The binder covers a broad surface of a bacterial peptidyl-prolyl cis-trans isomerase: a hydrophobic pocket, the strands and loops around it, and an exposed strand edge farther along the chain.

Target sequence: MKSRVVTFHYTLHDTEGNLIDSSEGKTPLSYLEGVGNIISGLEEEMKKMETGEKKKINVSAEKAYGIKDPDLIFDVPRSQFPPNEDLQIGMMFQTDEPDKVFTITELQEESVIVDGNHPLAGVDLVFDVELTGIREATQEEISHGHVHGEGGHHHH

Starting binder, a 77-residue miniprotein: MKKFKKLSKYEELEVLLQEMILYKMPNNYIEHAKKIKELMKELGFDYKKYDYDKAETVEARLAALKELLEAVRKKRQ

A model of the two together, with the target as the first chain:
């Protein structure tokens, strides 16, 4: 099969309708198929689409940013945080061992819940996509494994 | 778990950029993007010089993010 460069617009919500990301008002995003730069669940569906097509695509967390690792979620006594720190949801902390970053996700009376997962781990996604362009990849793009951007040299 | 250390603003920015670089696209999450811009403003980085949102390709966006990450690492104490 011929390698393609696909250009698309998208709007991304979670299953509760919360807006997560959008290309609206920006240039569409171009990618080289088969390189692995796009979420697998999204790329699988876009391979079936034609230029000009609009589609609502549901992507399970497993095929998006992954499922949550429960071993990265802890209920931590406030005494394990710096004294005199006013702890708030969204604050980021690390431990000396391993050098891992945790974010506070819940405040409790004598403890906090921290989470070391990617923020979208465990989130099922709803994409509204529009394919705005499809072209064959050049030999140079295939050889290098990446798209040569808009205004790339066609004169080789 | 051991003792927790609060990240500096440079370290926060570094972590957010690393996440955007390491994870598959789309990766310009609205809340992350707002936090990145806020940190850049507070730390004196010109977002127009490093505006990865104007990139038209995955590769151009990654290159812009990596350039910003290197600049952040260079300024870190």
């Amino acid at each position: 099969m011929k390698s393609r460069v696909v250009t698309f617009h998208y709007t991304l919500h979670d299953t509760e309708g919360n807006l997560i990301d959008s290309s609206e008002g920006k240039t569409p995003l171009s990618y080289l198929e088969g390189v692995g730069n796009i979420i697998s669940g999204l790329e699988e569906e876009m391979k079936k689409m034609e230029t000009g097509e609009k589609k609502k695509i549901n992507v399970s967390a497993e095929k998006a940013y992954g499922i949550k690792d429960p071993d990265l979620i802890f209920d931590v006594p406030r005494s394990q945080f710096p004294p005199n720190e006013d702890l708030q949801i969204g604050m980021m902390f690390q431990t000396d061992e391993p050098d891992k970053v945790f974010t506070i996700t819940e405040l409790q009376e004598e403890s906090v819940i921290v989470d070391g997962n990617h923020p979208l781990a465990g989130v099922d996604l709803v994409f509204d996509v529009e394919l705005t362009g499809i072209r064959e990849a050049t030999q140079e793009e295939i050889s290098h494994g990446h798209v040569h951007g808009e205004g790339g040299h066609h004169h080789h | 778990m051991k003792k927790f250390k609060k990240l500096s603003k440079y370290e926060e920015l570094e972590v957010l950029l690393q996440e955007m670089i390491l994870y598959k696209m789309p990766n310009n999450y609205i809340e992350h993007a707002k936090k990145i811009k806020e940190l850049m403003k507070e730390l004196g980085f010109d977002y127009k010089k490093y505006d990865y949102d104007k990139a038209e390709t995955v590769e151009a966006r990654l290159a812009a993010l990596k350039e910003l990450l290197e600049a952040v690492r260079k300024k870190r104490q």

All structures and effects on binding described here are computed estimates, and none has been tested by experiment. Each design alters the binder and is compared with the working design, the best so far, which at first is the starting binder.

## Design 1

What does Val15→Asp + Lys24→Glu do? Val15, in the binder's first helix, rests on target Met92 and Val101, while Lys24, in a loop, lies along target Gly36 to Ile39.

Prediction: The modelled interface deteriorates, and the starting binder stays. Asp15 keeps the same neighbours, but Glu24 only grazes the target loop. Both changes put carboxylates beside nonpolar groups, which probably costs hydration with little return, though either could be responsible.

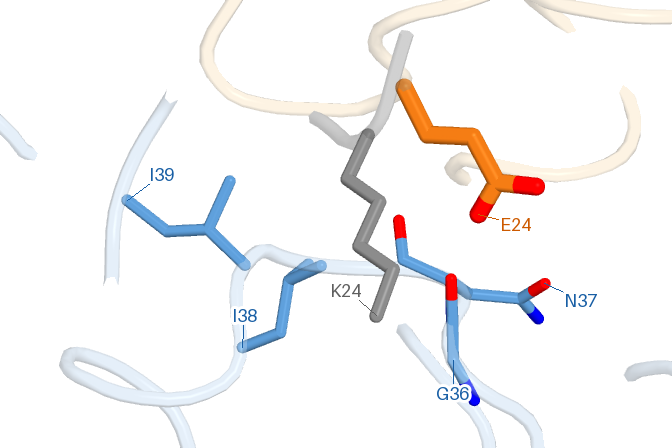
Lys24→Glu beside target Gly36, Asn37, Ile38 and Ile39, with the old side chain gray, the new one orange and target residues blue. These views use one predicted model apiece and draw its polar contacts as dashes; the text counts only contacts that most of the models share.

## Design 2

How does Asp53→Glu fare? Binder Asp53, in a loop, leans against target Lys26 and forms a salt bridge with it.

Prediction: Predicted affinity increases, and this becomes the working design. Glu53 keeps the salt bridge without the close packing. Its extra methylene may let the charges meet in a more relaxed geometry.

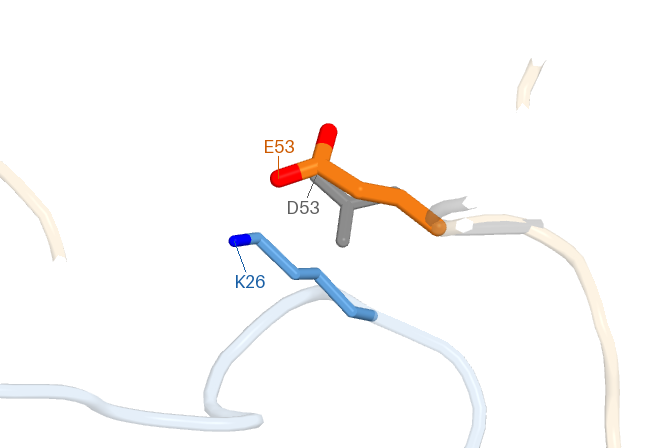
Asp53→Glu with target Lys26.

## Design 3

What follows from Leu7→Val + Glu12→Gln? Binder Leu7 hydrogen-bonds to the backbone of target Met92 and packs against Met92, Phe93, Gln94 and Val101. Glu12, in the first helix, also touches Met92.

Prediction: The pair is computed to be unfavorable and is dropped. Both new residues keep those partners, but binder Phe4 loses packing with target Gln80, and binder Glu59 with target Val147. The shorter valine may fill its site less well, although the two changes cannot be separated.

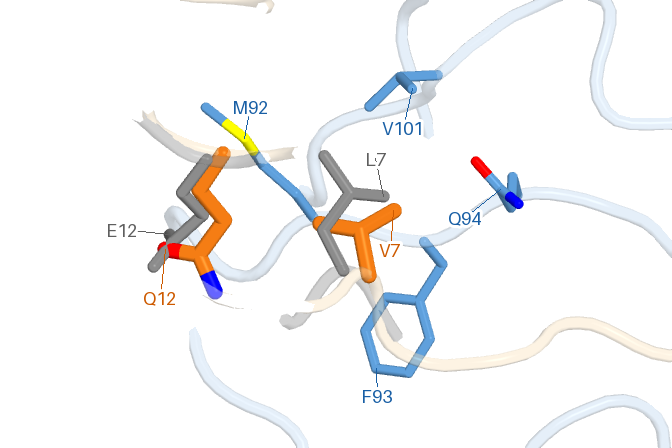
Leu7→Val + Glu12→Gln against target Met92, Phe93, Gln94 and Val101.

## Design 4

What is the effect of Lys5→Arg + Lys24→Pro? Binder Lys5 pairs backbone to backbone with target Gln94. Lys24 covers target Gly36 to Ile39, and its backbone hydrogen-bonds to target Tyr65.

Prediction: The predicted effect is positive, and both changes join Glu53 in the working design. Arg5 adds a side-chain hydrogen bond to Gln94. Pro24 retains Ile38, Ile39 and the Tyr65 bond, while binder Pro26 gains contact with Ile39. The added bond, a stiffer loop or both could account for the gain.

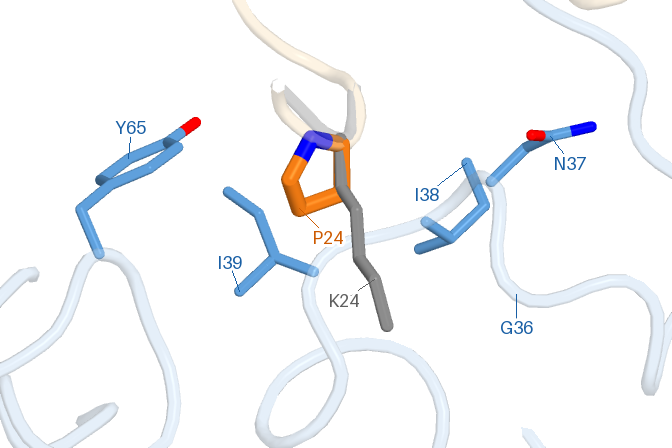
Lys24→Pro near target Gly36, Asn37, Ile38, Ile39 and Tyr65.

## Design 5

What happens with Met25→Gly? This binder loop residue packs against target Leu29 and makes backbone hydrogen bonds with target Asn37 and Ile39.

Prediction: Predicted affinity decreases sharply, so Met25 stays. Gly25 preserves the backbone bonds but loses Leu29, and binder Pro26 slips away from target Phe8, Ile39 and Leu42. Glycine's flexibility probably unsettles the loop that holds Pro26 in the pocket.

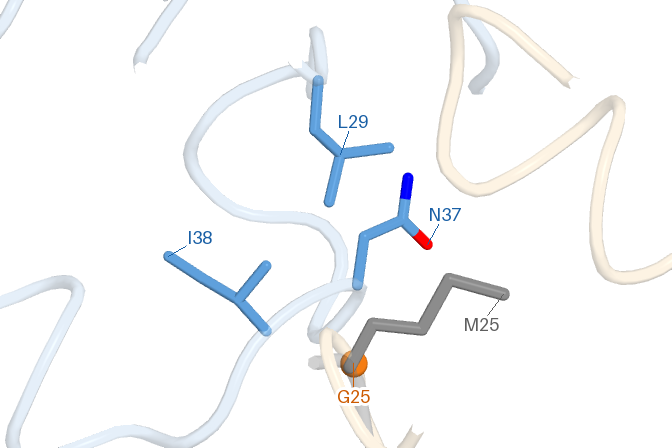
Met25→Gly near target Leu29, Asn37 and Ile38.

## Design 6

Where does Phe4→Trp + Ala63→Asp lead? Binder Phe4 nestles among target Val76, Gln80, Phe81, Phe93, Thr95, Phe102 and Val114. Ala63, in the third helix, has no lasting target contact.

Prediction: The modelled interface is about as good as before, and neither change is kept. Trp4 holds the same partners, touches Gln94 and adds a hydrogen bond to Gln80, while Asp63 stays clear of the target. This hydrophobic site appears to have room for a larger ring.

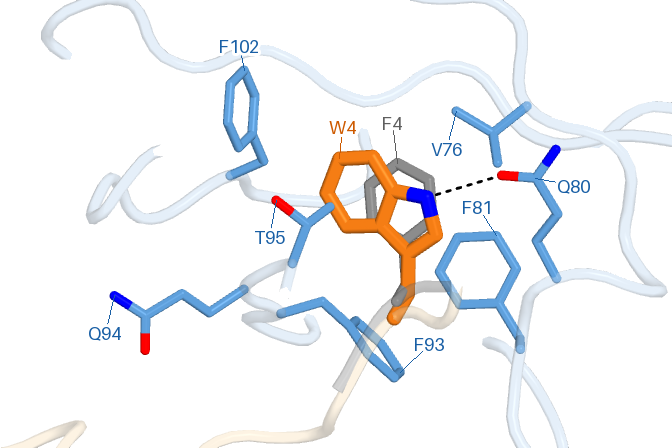
Phe4→Trp among target Val76, Gln80, Phe81, Phe93, Gln94, Thr95 and Phe102.

## Design 7

What does Glu19→Asp + Glu59→Gln bring? Glu19, in the binder's first helix, touches target Pro119. Glu59, in the third, rests on target His146 and Val147 and hydrogen-bonds to the Val147 backbone.

Prediction: The predicted effect is neutral, and the working design stands. Asp19 trades Pro119 for a hydrogen bond to target His118. Gln59 loses packing with Val147 but gains a bond to target Asn37. These exchanges may roughly cancel.

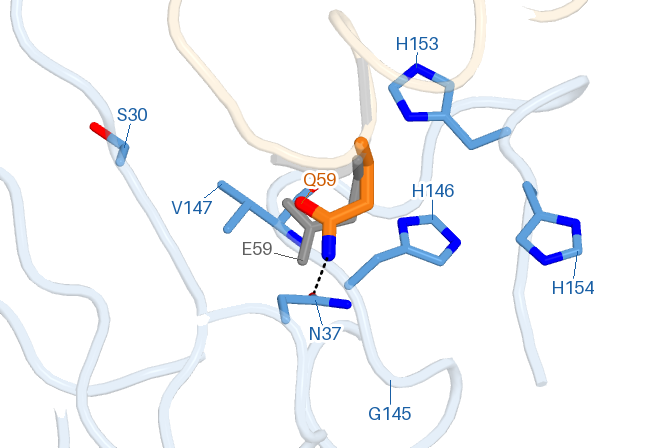
Glu59→Gln near target Asn37, His146 and Val147.

## Design 8

How does Met25→Gln + Tyr29→Phe compare? Binder Met25 touches target Leu29. Binder Tyr29, also in a loop, packs against target Ile20, Tyr65, His118 and Leu120, hydrogen-bonding to Tyr65 and His118.

Prediction: The pair comes out level in the prediction and is set aside. Phe29 keeps the packing without the hydrogen bonds. Gln25 keeps its backbone bonds but loses Leu29, and binder Pro26 loses target Phe8 and Leu42. Gly25 shed these contacts too, so its penalty more likely reflects flexibility or the loss of Pro26's contact with Ile39.

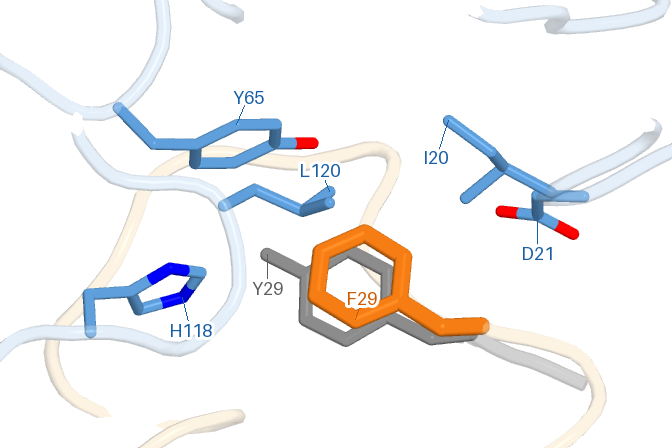
Tyr29→Phe among target Ile20, Asp21, Tyr65, His118 and Leu120.

## Design 9

What does Phe4→Trp do alone? Binder Phe4 fills the site around target Phe81, Phe93 and Phe102 and pairs with the backbone of target Gln80.

Prediction: Predicted affinity holds steady, and Phe4 remains. Trp4 keeps the packing and again adds a hydrogen bond to Gln80. Phenylalanine seems to supply most of what this site rewards already.

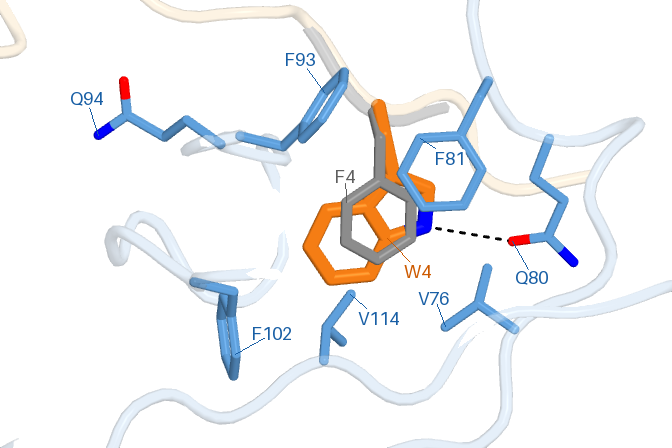
Phe4→Trp among target Val76, Gln80, Phe81, Phe93, Phe102 and Val114.

## Design 10

What comes of Glu56→Ser? Binder Glu56, in the loop before the third helix, touches target Thr27 and hydrogen-bonds backbone to backbone with target Ser30.

Prediction: The change is computed to be neutral and is not adopted. Ser56 gives up Thr27 but retains the Ser30 bond, suggesting that the backbone does the useful work here.

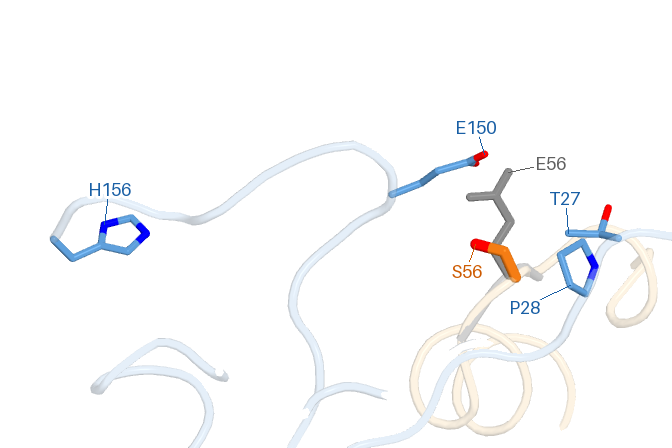
Glu56→Ser near target Thr27, Pro28, Glu150 and His156.

## Design 11

How does the interface respond to Leu16→Ser? Leu16, in the binder's first helix, lies against target Met92.

Prediction: Predicted affinity is essentially unchanged, and Leu16 stays. Ser16 makes no stable target contact, and small gains and losses appear elsewhere. Binder Leu7 and Glu12 still cover Met92, which may make this contact dispensable.

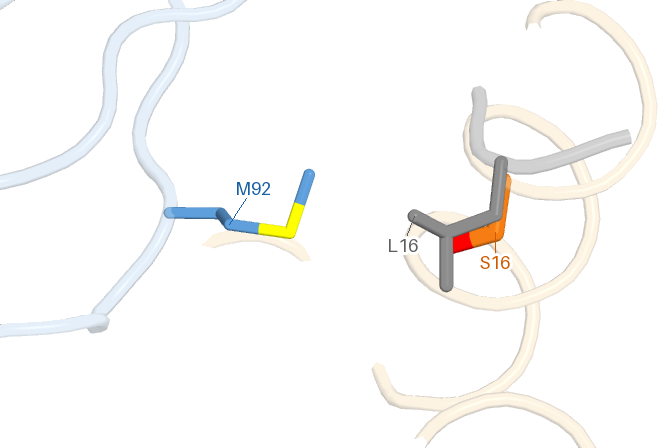
Leu16→Ser beside target Met92.

## Design 12

What results from Arg61→Gln? Arg61, in the binder's third helix, only brushes target Leu29.

Prediction: The design comes out behind in the prediction, so Arg61 is retained. Gln61 is just as loosely in touch with Leu29. Binder Tyr29 loses its bond to target Tyr65 and Pro26 its contact with target Phe8, but both losses also occur in neutral designs. The contacts leave this result unexplained.

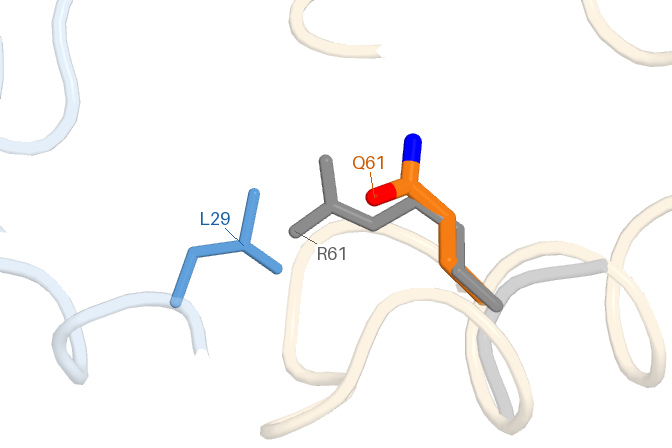
Arg61→Gln near target Leu29.

## Design 13

What does Pro24→Phe mean for the interface? Binder Pro24 sits on target Ile38 and Ile39, with its backbone hydrogen-bonded to target Tyr65.

Prediction: The predicted effect is strongly negative, and Pro24 stays. Phe24 merely skims these residues and loses the hydrogen bond, while binder Tyr29 also parts from Tyr65. The bulky ring probably fits poorly and removes proline's restraint on the loop, so hydrophobicity alone seems insufficient.

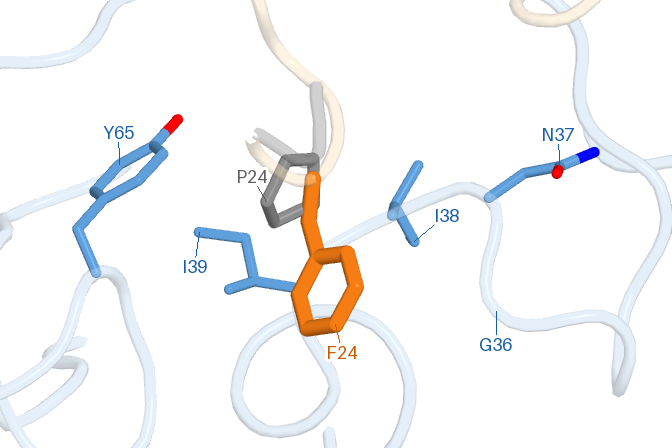
Pro24→Phe beside target Gly36, Asn37, Ile38, Ile39 and Tyr65.

## Design 14

How does Lys2→Glu + Lys6→Met turn out? Near the binder's N-terminus, Lys2 hydrogen-bonds to the backbone of target Glu97. Lys6 packs against target Glu85 and Phe93 and forms a salt bridge with Glu85.

Prediction: The modelled interface neither improves nor deteriorates, and both lysines remain. Glu2 lies loosely near target Gln80, Pro82 and Pro83, while Met6 keeps the packing without the salt bridge. The lost polar interactions may be worth little because water competes for them.

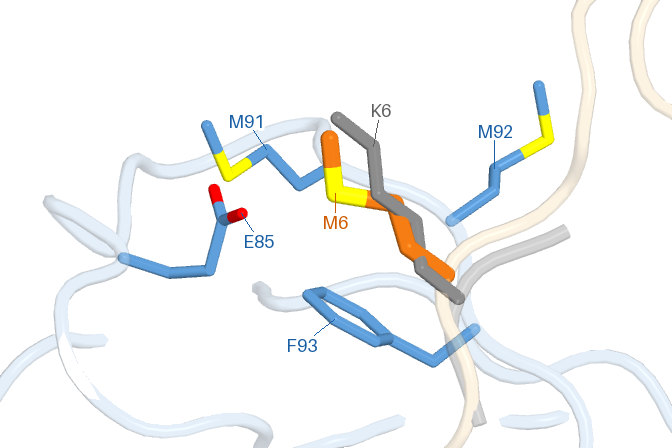
Lys6→Met near target Glu85, Met91, Met92 and Phe93.

## Design 15

What is the outcome of Tyr29→Ser + Glu59→Gln? Binder Tyr29 spans target Ile20, Tyr65, His118 and Leu120, and binder Glu59 contacts target His146 and Val147.

Prediction: The pair makes no clear difference to predicted affinity and is not carried forward. Ser29 retains only Ile20, and Gln59 only His146. The contacts do not explain why so much loss is tolerated, but neither original side chain appears essential.

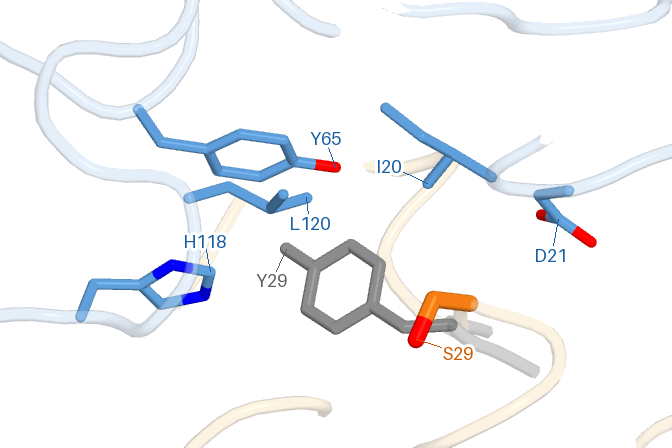
Tyr29→Ser near target Ile20, Asp21, Tyr65, His118 and Leu120.

## Design 16

What happens with Glu53→Lys? Binder Glu53 forms a salt bridge with target Lys26.

Prediction: The change is computed to be unfavorable, so Glu53 stays. Lys53 finds no steady partner, and binder Met25 loses target Leu29. Reversing the charge removes an attraction and probably adds repulsion from Lys26.

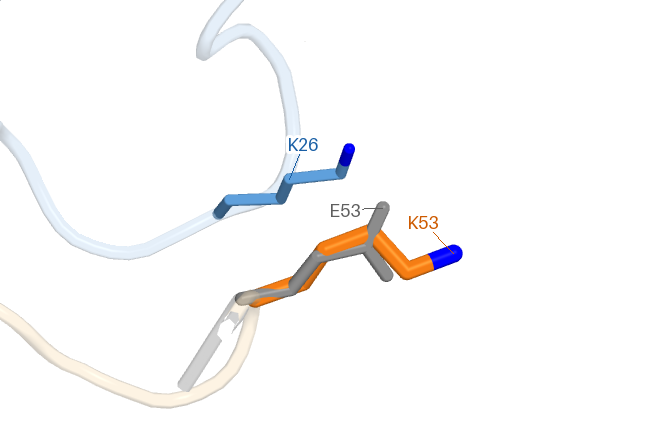
Glu53→Lys with target Lys26.

## Design 17

How does Pro26→Ile fare? Binder Pro26 sits in the pocket of target Phe8, Tyr10, Ile39, Leu42 and Phe127, its backbone hydrogen-bonded to target Tyr65.

Prediction: The modelled interface deteriorates greatly, and Pro26 is kept. Ile26 retains the hydrogen bond but packs against target Leu12, Asp21 and Tyr65 instead. Binder Pro24 and Met25 also lose their former packing partners. The pocket probably prefers proline's compact ring, as might be expected of an enzyme that acts on prolyl bonds.

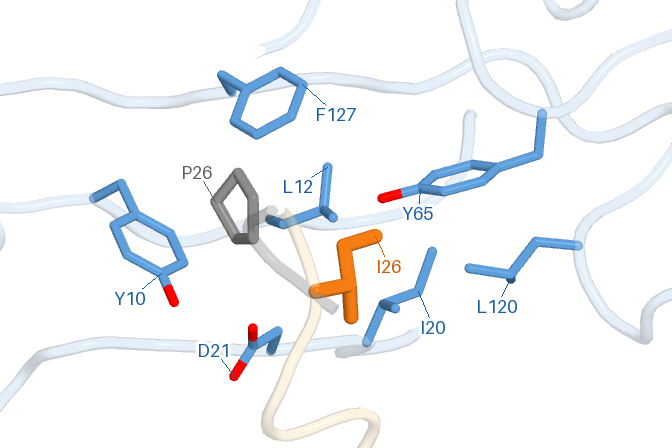
Pro26→Ile among target Tyr10, Leu12, Ile20, Asp21, Tyr65, Leu120 and Phe127.

## The final design

Design 4 is the best overall, carrying Lys5→Arg + Lys24→Pro + Asp53→Glu. It comes out far ahead of the starting binder in the prediction, and its interface is modelled with confidence.

Final sequence: MKKFRKLSKYEELEVLLQEMILYPMPNNYIEHAKKIKELMKELGFDYKKYDYEKAETVEARLAALKELLEAVRKKRQ

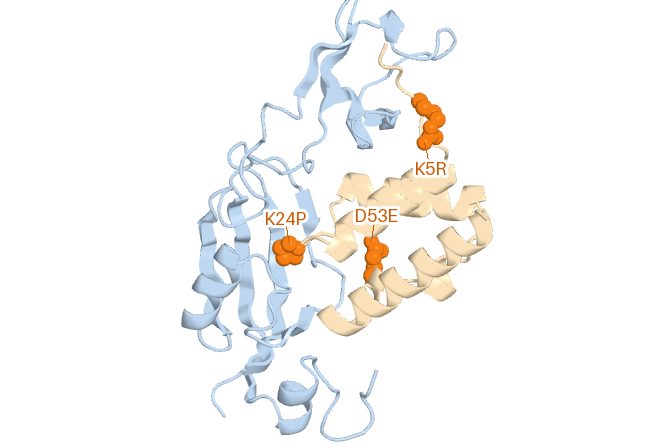
The whole final complex, with the target pale blue, the binder pale orange and side chains that differ from the start as orange spheres.

## What does this target want from a binder?

The predictions favor a well-defined loop at binder positions 24 to 26. Proline at 26 fills the target's hydrophobic pocket, and proline at 24 suits target Ile38 and Ile39. Between them, methionine, or apparently glutamine, supports backbone pairing with target Asn37 and Ile39.

Near the binder's N-terminus, they favor phenylalanine or tryptophan at 4, with Arg5 and Leu7 along target Met92 to Gln94, though those two were only changed in pairs. Binder position 53 does best with glutamate facing target Lys26, and arginine is preferred to glutamine at 61 for unclear reasons. Binder positions 2, 6, 16, 19, 29, 56, 59 and 63 tolerate the changes tried, many of them paired.

The predictions argue most strongly against phenylalanine at 24, glycine at 25 and isoleucine at 26. They also disfavor lysine at 53, acidic residues at 15 and 24 together, and valine at 7 combined with glutamine at 12.